# Minibinder replacements against a barstar domain-containing protein

The target is a barstar (barnase inhibitor) domain-containing protein from Micrococcaceae, possibly one domain of it: MPRIVESVTSESGPWVHRVIESEAGLIRAAISGADVLVIELDGSKMRSIDRLFAEYQQRFSFPDYFGWNWNAFDECLGDLRWLPARKYVTIISHADQVLSNERIELGTYLRIIHNVGKTWSTTVGLGYERGHADIPFNTVLVEDK

The starting binder has 63 residues: MLSEEEKEERIEEILEKIALLLKNIKEIAEDEDADEEMKKVLISILLKQIENDAEELIEVIES

Folding the sequences together gives this model.
Amino acid sequence: MPRIVESVTSESGPWVHRVIESEAGLIRAAISGADVLVIELDGSKMRSIDRLFAEYQQRFSFPDYFGWNWNAFDECLGDLRWLPARKYVTIISHADQVLSNERIELGTYLRIIHNVGKTWSTTVGLGYERGHADIPFNTVLVEDK
Amino acid sequence: MLSEEEKEERIEEILEKIALLLKNIKEIAEDEDADEEMKKVLISILLKQIENDAEELIEVIES
């Protein structure tokens, strides 16, 4: 099994991965039909914060109470009780365009998706319900190069 | 073909994008709550985007 496929389906860090399109093809092929929920996002539609929230809201089916801010985004990604799975992989095409119109916010976005992956992996098993423990949650940033 | 004025505008746009990425890197590097794995991964991603912008800058200069 290629190392990148193991990495993106692992509960151990890192939880954010940068790949090129050929590697994304290998990942998609390897996890097709597996026990993995694959969510595809289009980075070309995510050039501003509001558009990023809209793409996530649509593809992750965030509930109507989603507050359209970073804190609400973090809370929804850490919950996903409406979208249960044993493993999560988010694949973002055209990742170089994510927040390209609001680059100052890119660090915040990257921090959140990294920390959500860490939270889903739980480090000590304290305070987490069984359904949230040791679940791989990884984000794959696909660059057009 | 870009005019000299269009070239200058494009160069400034690219340099501003790079400056914002450097600001993101600085904030992550100085974050005392972030662990070293987080800093390494996120800064690496931001550096790659700077590299891509630098390549585009060179292409504009050479056009």

The site includes a helical stretch of the target from Arg103 to Lys118, the loop residues Gly13 and Pro14, and the strand residues Val16, Arg18 and Leu141. The binder's first helix lies against target Arg103 and Ile104, its connecting loop faces Arg111 and Lys118, and its second helix covers a largely hydrophobic patch. All structures and binding effects here are model predictions, so experiments might show otherwise.

The starting binder is the first lead, and each round modifies the current lead.

## Round 1: Asn24Ser and Asp31Ala

The predicted effect of this pair on binding is unfavorable. Binder Asn24, in the first helix, hydrogen-bonds to the backbone of target Arg103, which the shorter serine only grazes. In the loop, alanine gives up Asp31's salt bridge to target Arg111. Either loss could matter, and the lead stands.

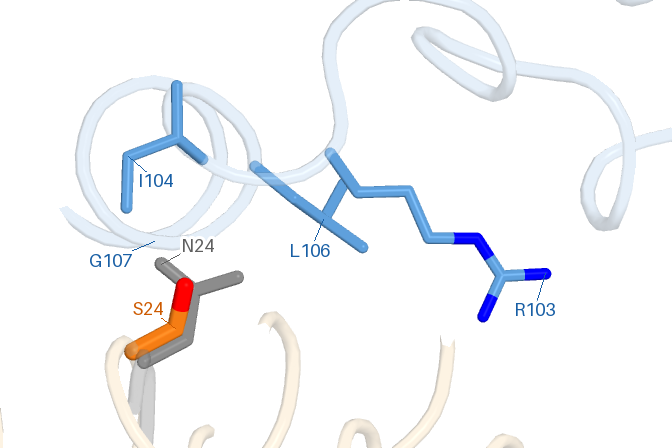
Asn24Ser near target Arg103, Ile104, Leu106 and Gly107, with the old side chain gray, the new one orange and the target's residues blue. These views use one predicted model apiece and draw its polar contacts as dashes; the text follows the consensus of the predictions, so the two can differ.

## Round 2: Asp31Ala and Leu42Ile

Predicted binding after these replacements is about the same, and neither is kept. In the second helix, Ile42 holds on to target Leu110 and Arg111 but misses His114. The Asp31 salt bridge disappears again, which suggests it is dispensable and that Asn24Ser was the costlier part of round 1.

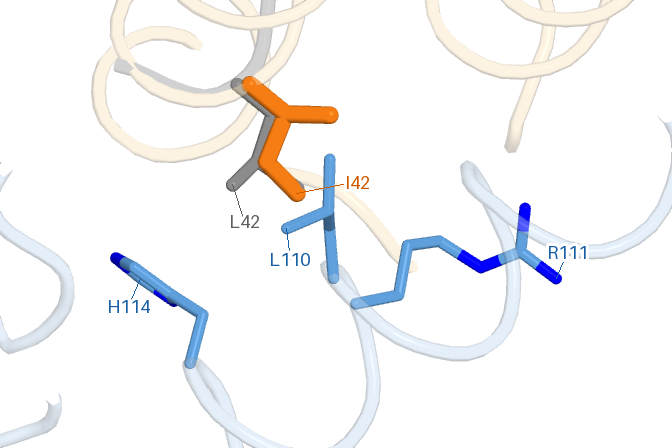
Leu42Ile beside target Leu110, Arg111 and His114.

## Round 3: Asn24Ala, Val41His, Lys48Gln and Asp53Trp

Against the target, this set makes for a worse predicted binder and is dropped. His41 adds a backbone hydrogen bond to target Val16, and Gln48 removes a positive charge beside target Arg18. However, Ala24 and Trp53 give up the hydrogen bond and salt bridge to target Arg103, and those losses may outweigh the gains.

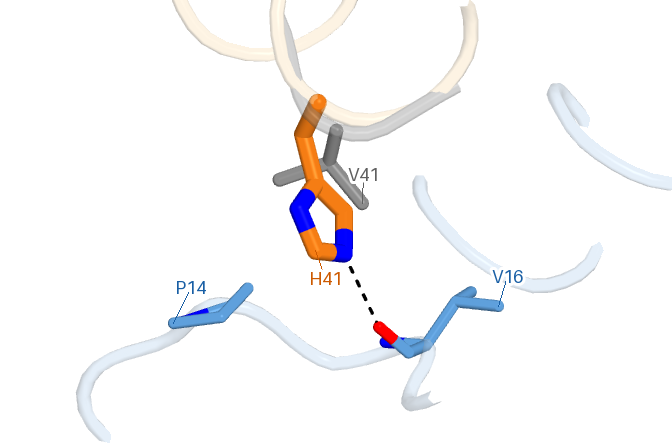
Val41His with target Pro14 and Val16.

## Round 4: Lys17Arg and Glu55Pro

The modelled effect is unfavorable, so the lead stays. The variant has no reliable placement on the target. Arginine retains Lys17's positive charge near target Arg103, while proline removes Glu55's salt bridge to target Lys145 and probably distorts the second helix.

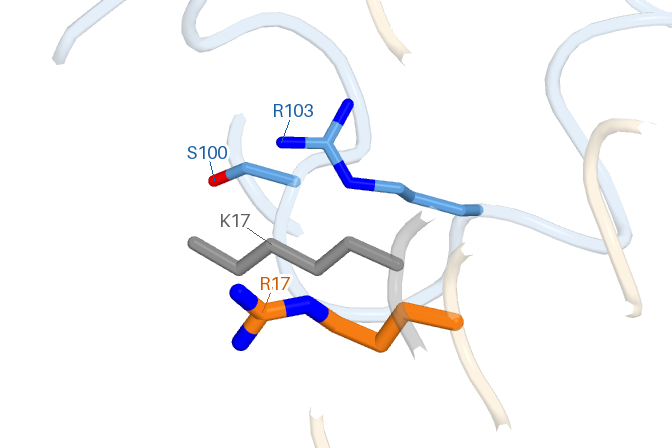
Lys17Arg near target Ser100 and Arg103.

## Round 5: Leu20Met and Lys48Leu

Binding after this pair is predicted to be weaker, and it is discarded. In the lead, Leu20 rests on target Arg103 and Ile104, and Lys48 lies along target Arg18. The model cannot place the variant with confidence, so the cause is unclear.

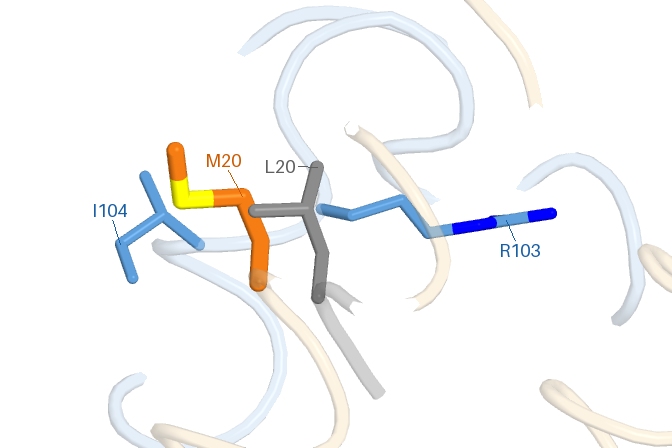
Leu20Met beside target Arg103 and Ile104.

## Round 6: Asp53Gln

Asp53Gln makes for a better predicted binder and becomes the current lead. Asp53, in the second helix, forms a salt bridge with target Arg103, whereas glutamine has no lasting target contact. The contacts don't explain the gain, although glutamine generally suits a helix better than aspartate does.

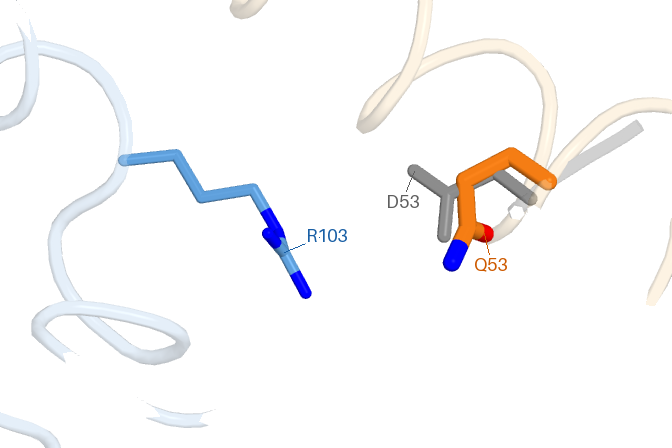
Asp53Gln next to target Arg103.

## Round 7: Glu37Tyr and Val41Ala

The predicted effect is strongly unfavorable, and neither replacement is kept. Glu37 and Val41, early in the second helix, sit on target Gly13 and Pro14 respectively. Tyrosine might crowd that loop and alanine might leave a gap, but no dependable pose emerges to test either idea.

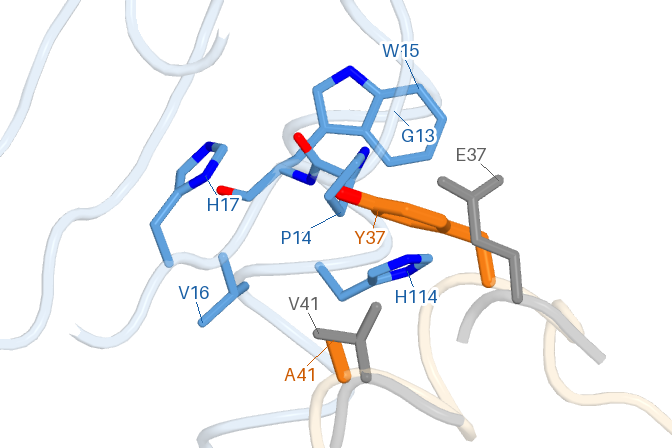
Glu37Tyr and Val41Ala laid onto the earlier design's pose, near target Gly13, Pro14, Val16 and His114.

## Round 8: Val41Phe

Modelled binding after Val41Phe is much weaker, so valine stays. This replacement alone leaves the binder without a convincing docked position. The space beside target Pro14 seems to suit a compact branched side chain better than an aromatic ring.

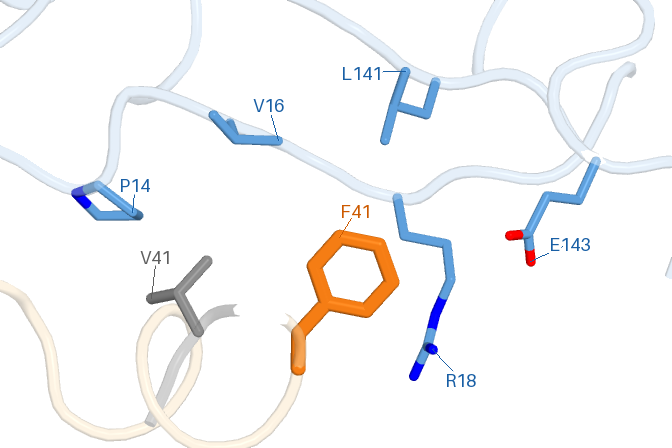
Val41Phe among target Pro14, Val16, Arg18, Leu141 and Glu143.

## Round 9: Leu2Met, Glu9Lys, Leu20Gly and Leu42Phe

Together these make for a far worse predicted binder, and the lead is unchanged. Binder positions 2 and 9 have no regular contact with the target, so suspicion falls on the others. Glycine removes Leu20's packing against target Arg103 and Ile104, and phenylalanine adds bulk where Leu42 meets target Leu110. The resulting pose is too uncertain to read.

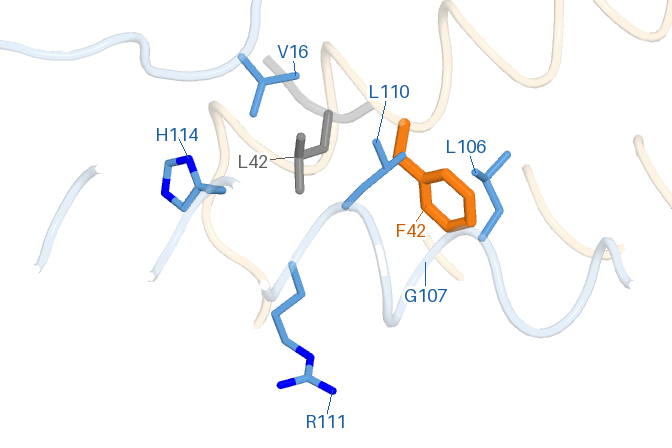
Leu42Phe with target Val16, Leu110, Arg111 and His114.

## Round 10: Leu20Gly, Leu21Ile, Lys48Tyr and Glu55Met

The computed effect is strongly unfavorable, with no trustworthy pose, and the set is dropped. Gly20 again removes a packing side chain and may loosen the first helix, while Met55 cannot form a salt bridge with target Lys145. Leu21 only brushes the target in the lead, and Lys48 lies against target Arg18. The individual effects cannot be separated.

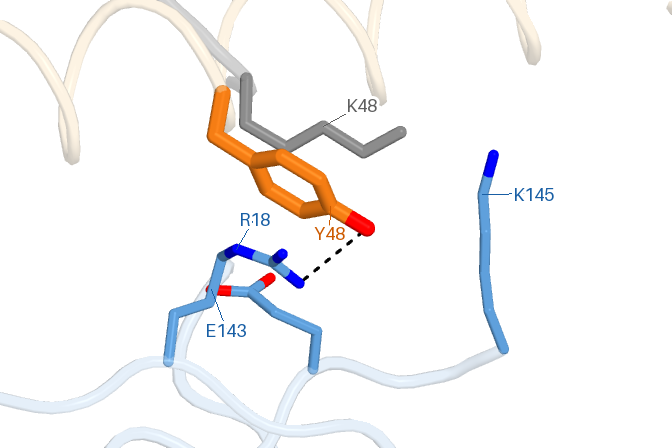
Lys48Tyr near target Arg18, Glu143 and Lys145.

## Round 11: Asn24Pro

Binding after Asn24Pro is predicted to be much weaker, so asparagine remains. In the current lead it hydrogen-bonds to the backbone of target Arg103 and Gly107. Proline cannot donate those bonds and tends to kink a helix, which may be why the model finds no settled pose.

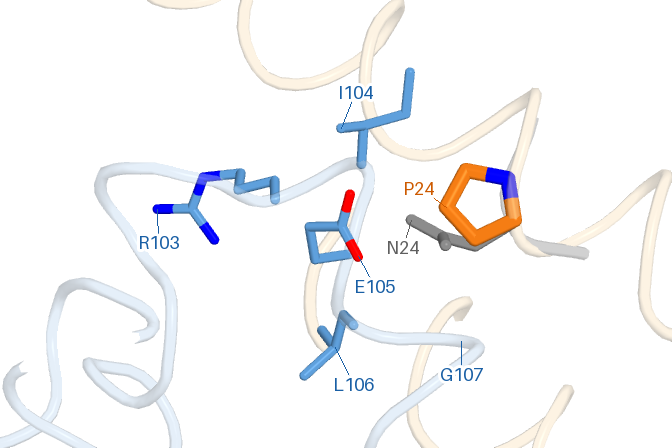
Asn24Pro beside target residues Arg103 through Gly107.

## Round 12: Ile25Val, Ile28Phe, Glu37Leu and Gln53Glu

This combination makes for a better predicted binder and becomes the current lead. Phe28 extends isoleucine's contact with target Arg111 to Gly107, whose lack of a side chain may leave room for a ring. Leu37 covers target Pro14 as well as Gly13, and Glu53 restores a salt bridge to target Arg103. Val25, like Ile25, makes no sustained contact. The added coverage and charge pairing are plausible contributors, but the credit belongs to the group.

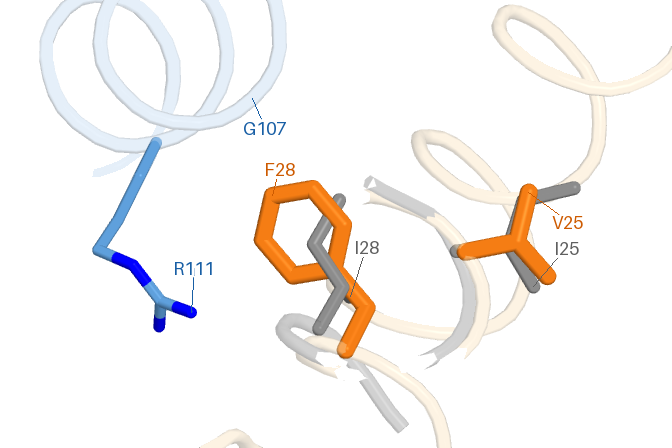
Ile28Phe and Ile25Val, with target Gly107 and Arg111.

## Round 13: Val41Phe

On the new lead, the predicted effect of Val41Phe is strongly unfavorable, and it is set aside. Valine touches both Pro14 and Val16 of the target, while phenylalanine keeps only Pro14. Binder Ile45 also loses target Val16, suggesting that the ring props the helix away from the strand.

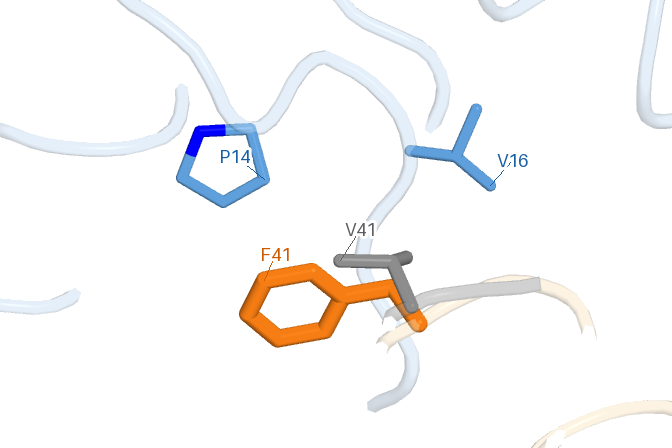
Val41Phe against target Pro14 and Val16.

## Round 14: Lys17Arg, Leu21Phe, Val41Tyr and Lys48Glu

Modelled binding after this set is much weaker, and the lead holds. The binder adopts a different pose, with Tyr41 leaving target Pro14 and Val16 for Arg18, Arg103 and Leu106. Arg17 and Phe21 meet target Ile104 instead of Arg103, and Glu48 finds no partner despite its opposite charge to target Arg18. Another ring at position 41 is a reasonable suspect, though it is not tested alone.

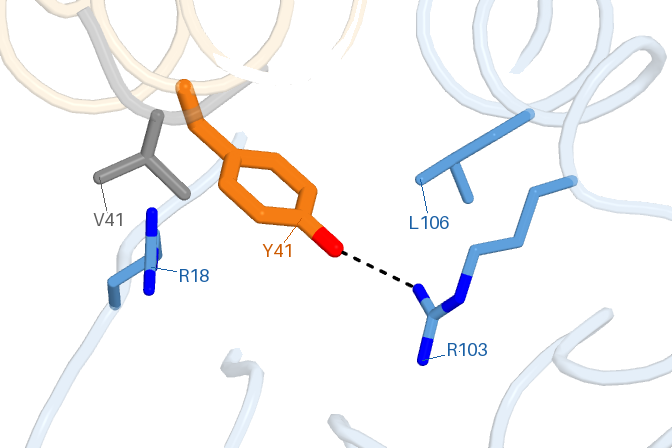
Val41Tyr with target Arg18, Arg103 and Leu106, the old binder laid onto the new pose.

## Round 15: Asn24Gln, Phe28Glu, Ala34Gly and Asn52Leu

These make for a far worse predicted binder and are not kept. Gln24 still hydrogen-bonds to the target backbone, Leu52 gains packing against target Asp96, and Gly34 loses only a glancing contact. Glu28 trades the ring's packing for a salt bridge to target Arg111, while binder Lys17 and Leu20 lose contact with target Arg103. The new charge pair apparently fails to make up for a looser first helix.

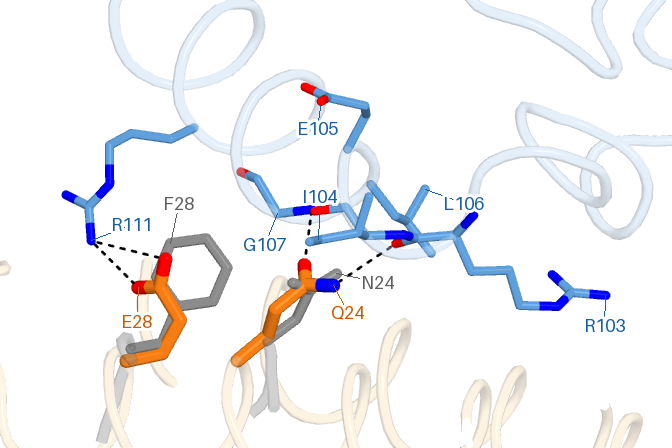
Asn24Gln and Phe28Glu along target Arg103 through Gly107 and Arg111.

## Round 16: Phe28Tyr and Ile45Lys

The predicted effect is strongly unfavorable, and the lead stays. Tyr28 adds only a hydroxyl, but Lys45 puts a charge where isoleucine nestles among target Val16, Arg18, Leu110 and Leu141. Burying that charge near an arginine is the likelier problem, though there is no reliable pose to confirm it.

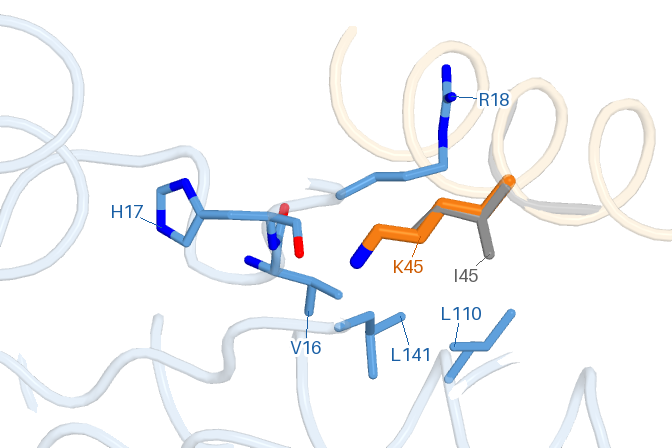
Ile45Lys laid onto the earlier design's pose, among target Val16, Arg18, Leu110 and Leu141.

## Round 17: Lys17Gln and Ser44Gly

Predicted binding after this pair is stronger, and both are kept. Lys17 hydrogen-bonds to the backbone of target Ser100, whereas neutral Gln17 bonds to target Arg103 and still packs against it. Gly44 gives up serine's hydrogen bond to target Arg18, and binder Leu37 now reaches target His114. Removing a positive charge near Arg103 may help, but neither replacement is tested alone.

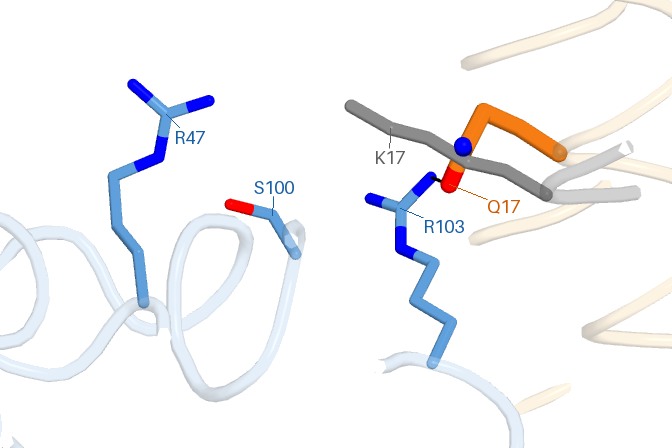
Lys17Gln near target Arg47, Ser100 and Arg103.

## What this target wants from a binder

The best design is the round 17 lead: MLSEEEKEERIEEILEQIALLLKNVKEFAEDEDADELMKKVLIGILLKQIENEAEELIEVIES

It differs from the start by Lys17Gln, Ile25Val, Ile28Phe, Glu37Leu, Ser44Gly and Asp53Glu. Its predicted binding is far better, and its interface is modelled with confidence.

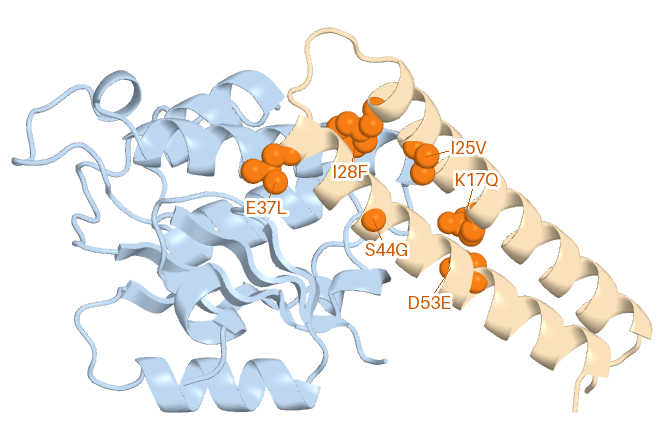
The final complex, with the target pale blue, the binder pale orange and side chains that differ from the start as orange spheres.

On the binder's second helix, the predictions favor aliphatic side chains: Leu37 and Val41 against target Pro14, and Leu42, Ile45 and Leu46 over the patch formed by target Val16, Leu106, Leu110 and Leu141. The clearest preference is for valine over phenylalanine at position 41.

On the first helix, they favor Leu20 against target Arg103 and Ile104, Asn24 bonding to the target backbone, and Phe28 over target Gly107 and Arg111. Target Arg103 is well served by neutral Gln17 and by glutamine or glutamate at binder position 53. Much of this evidence comes from grouped replacements.

Salt bridges are a less dependable guide, since those from Asp31 and Asp53 can be lost without an overall predicted penalty. The predictions argue against rings at binder position 41 and proline within the helices, and more tentatively against glycine at 20 or a buried charge at 45.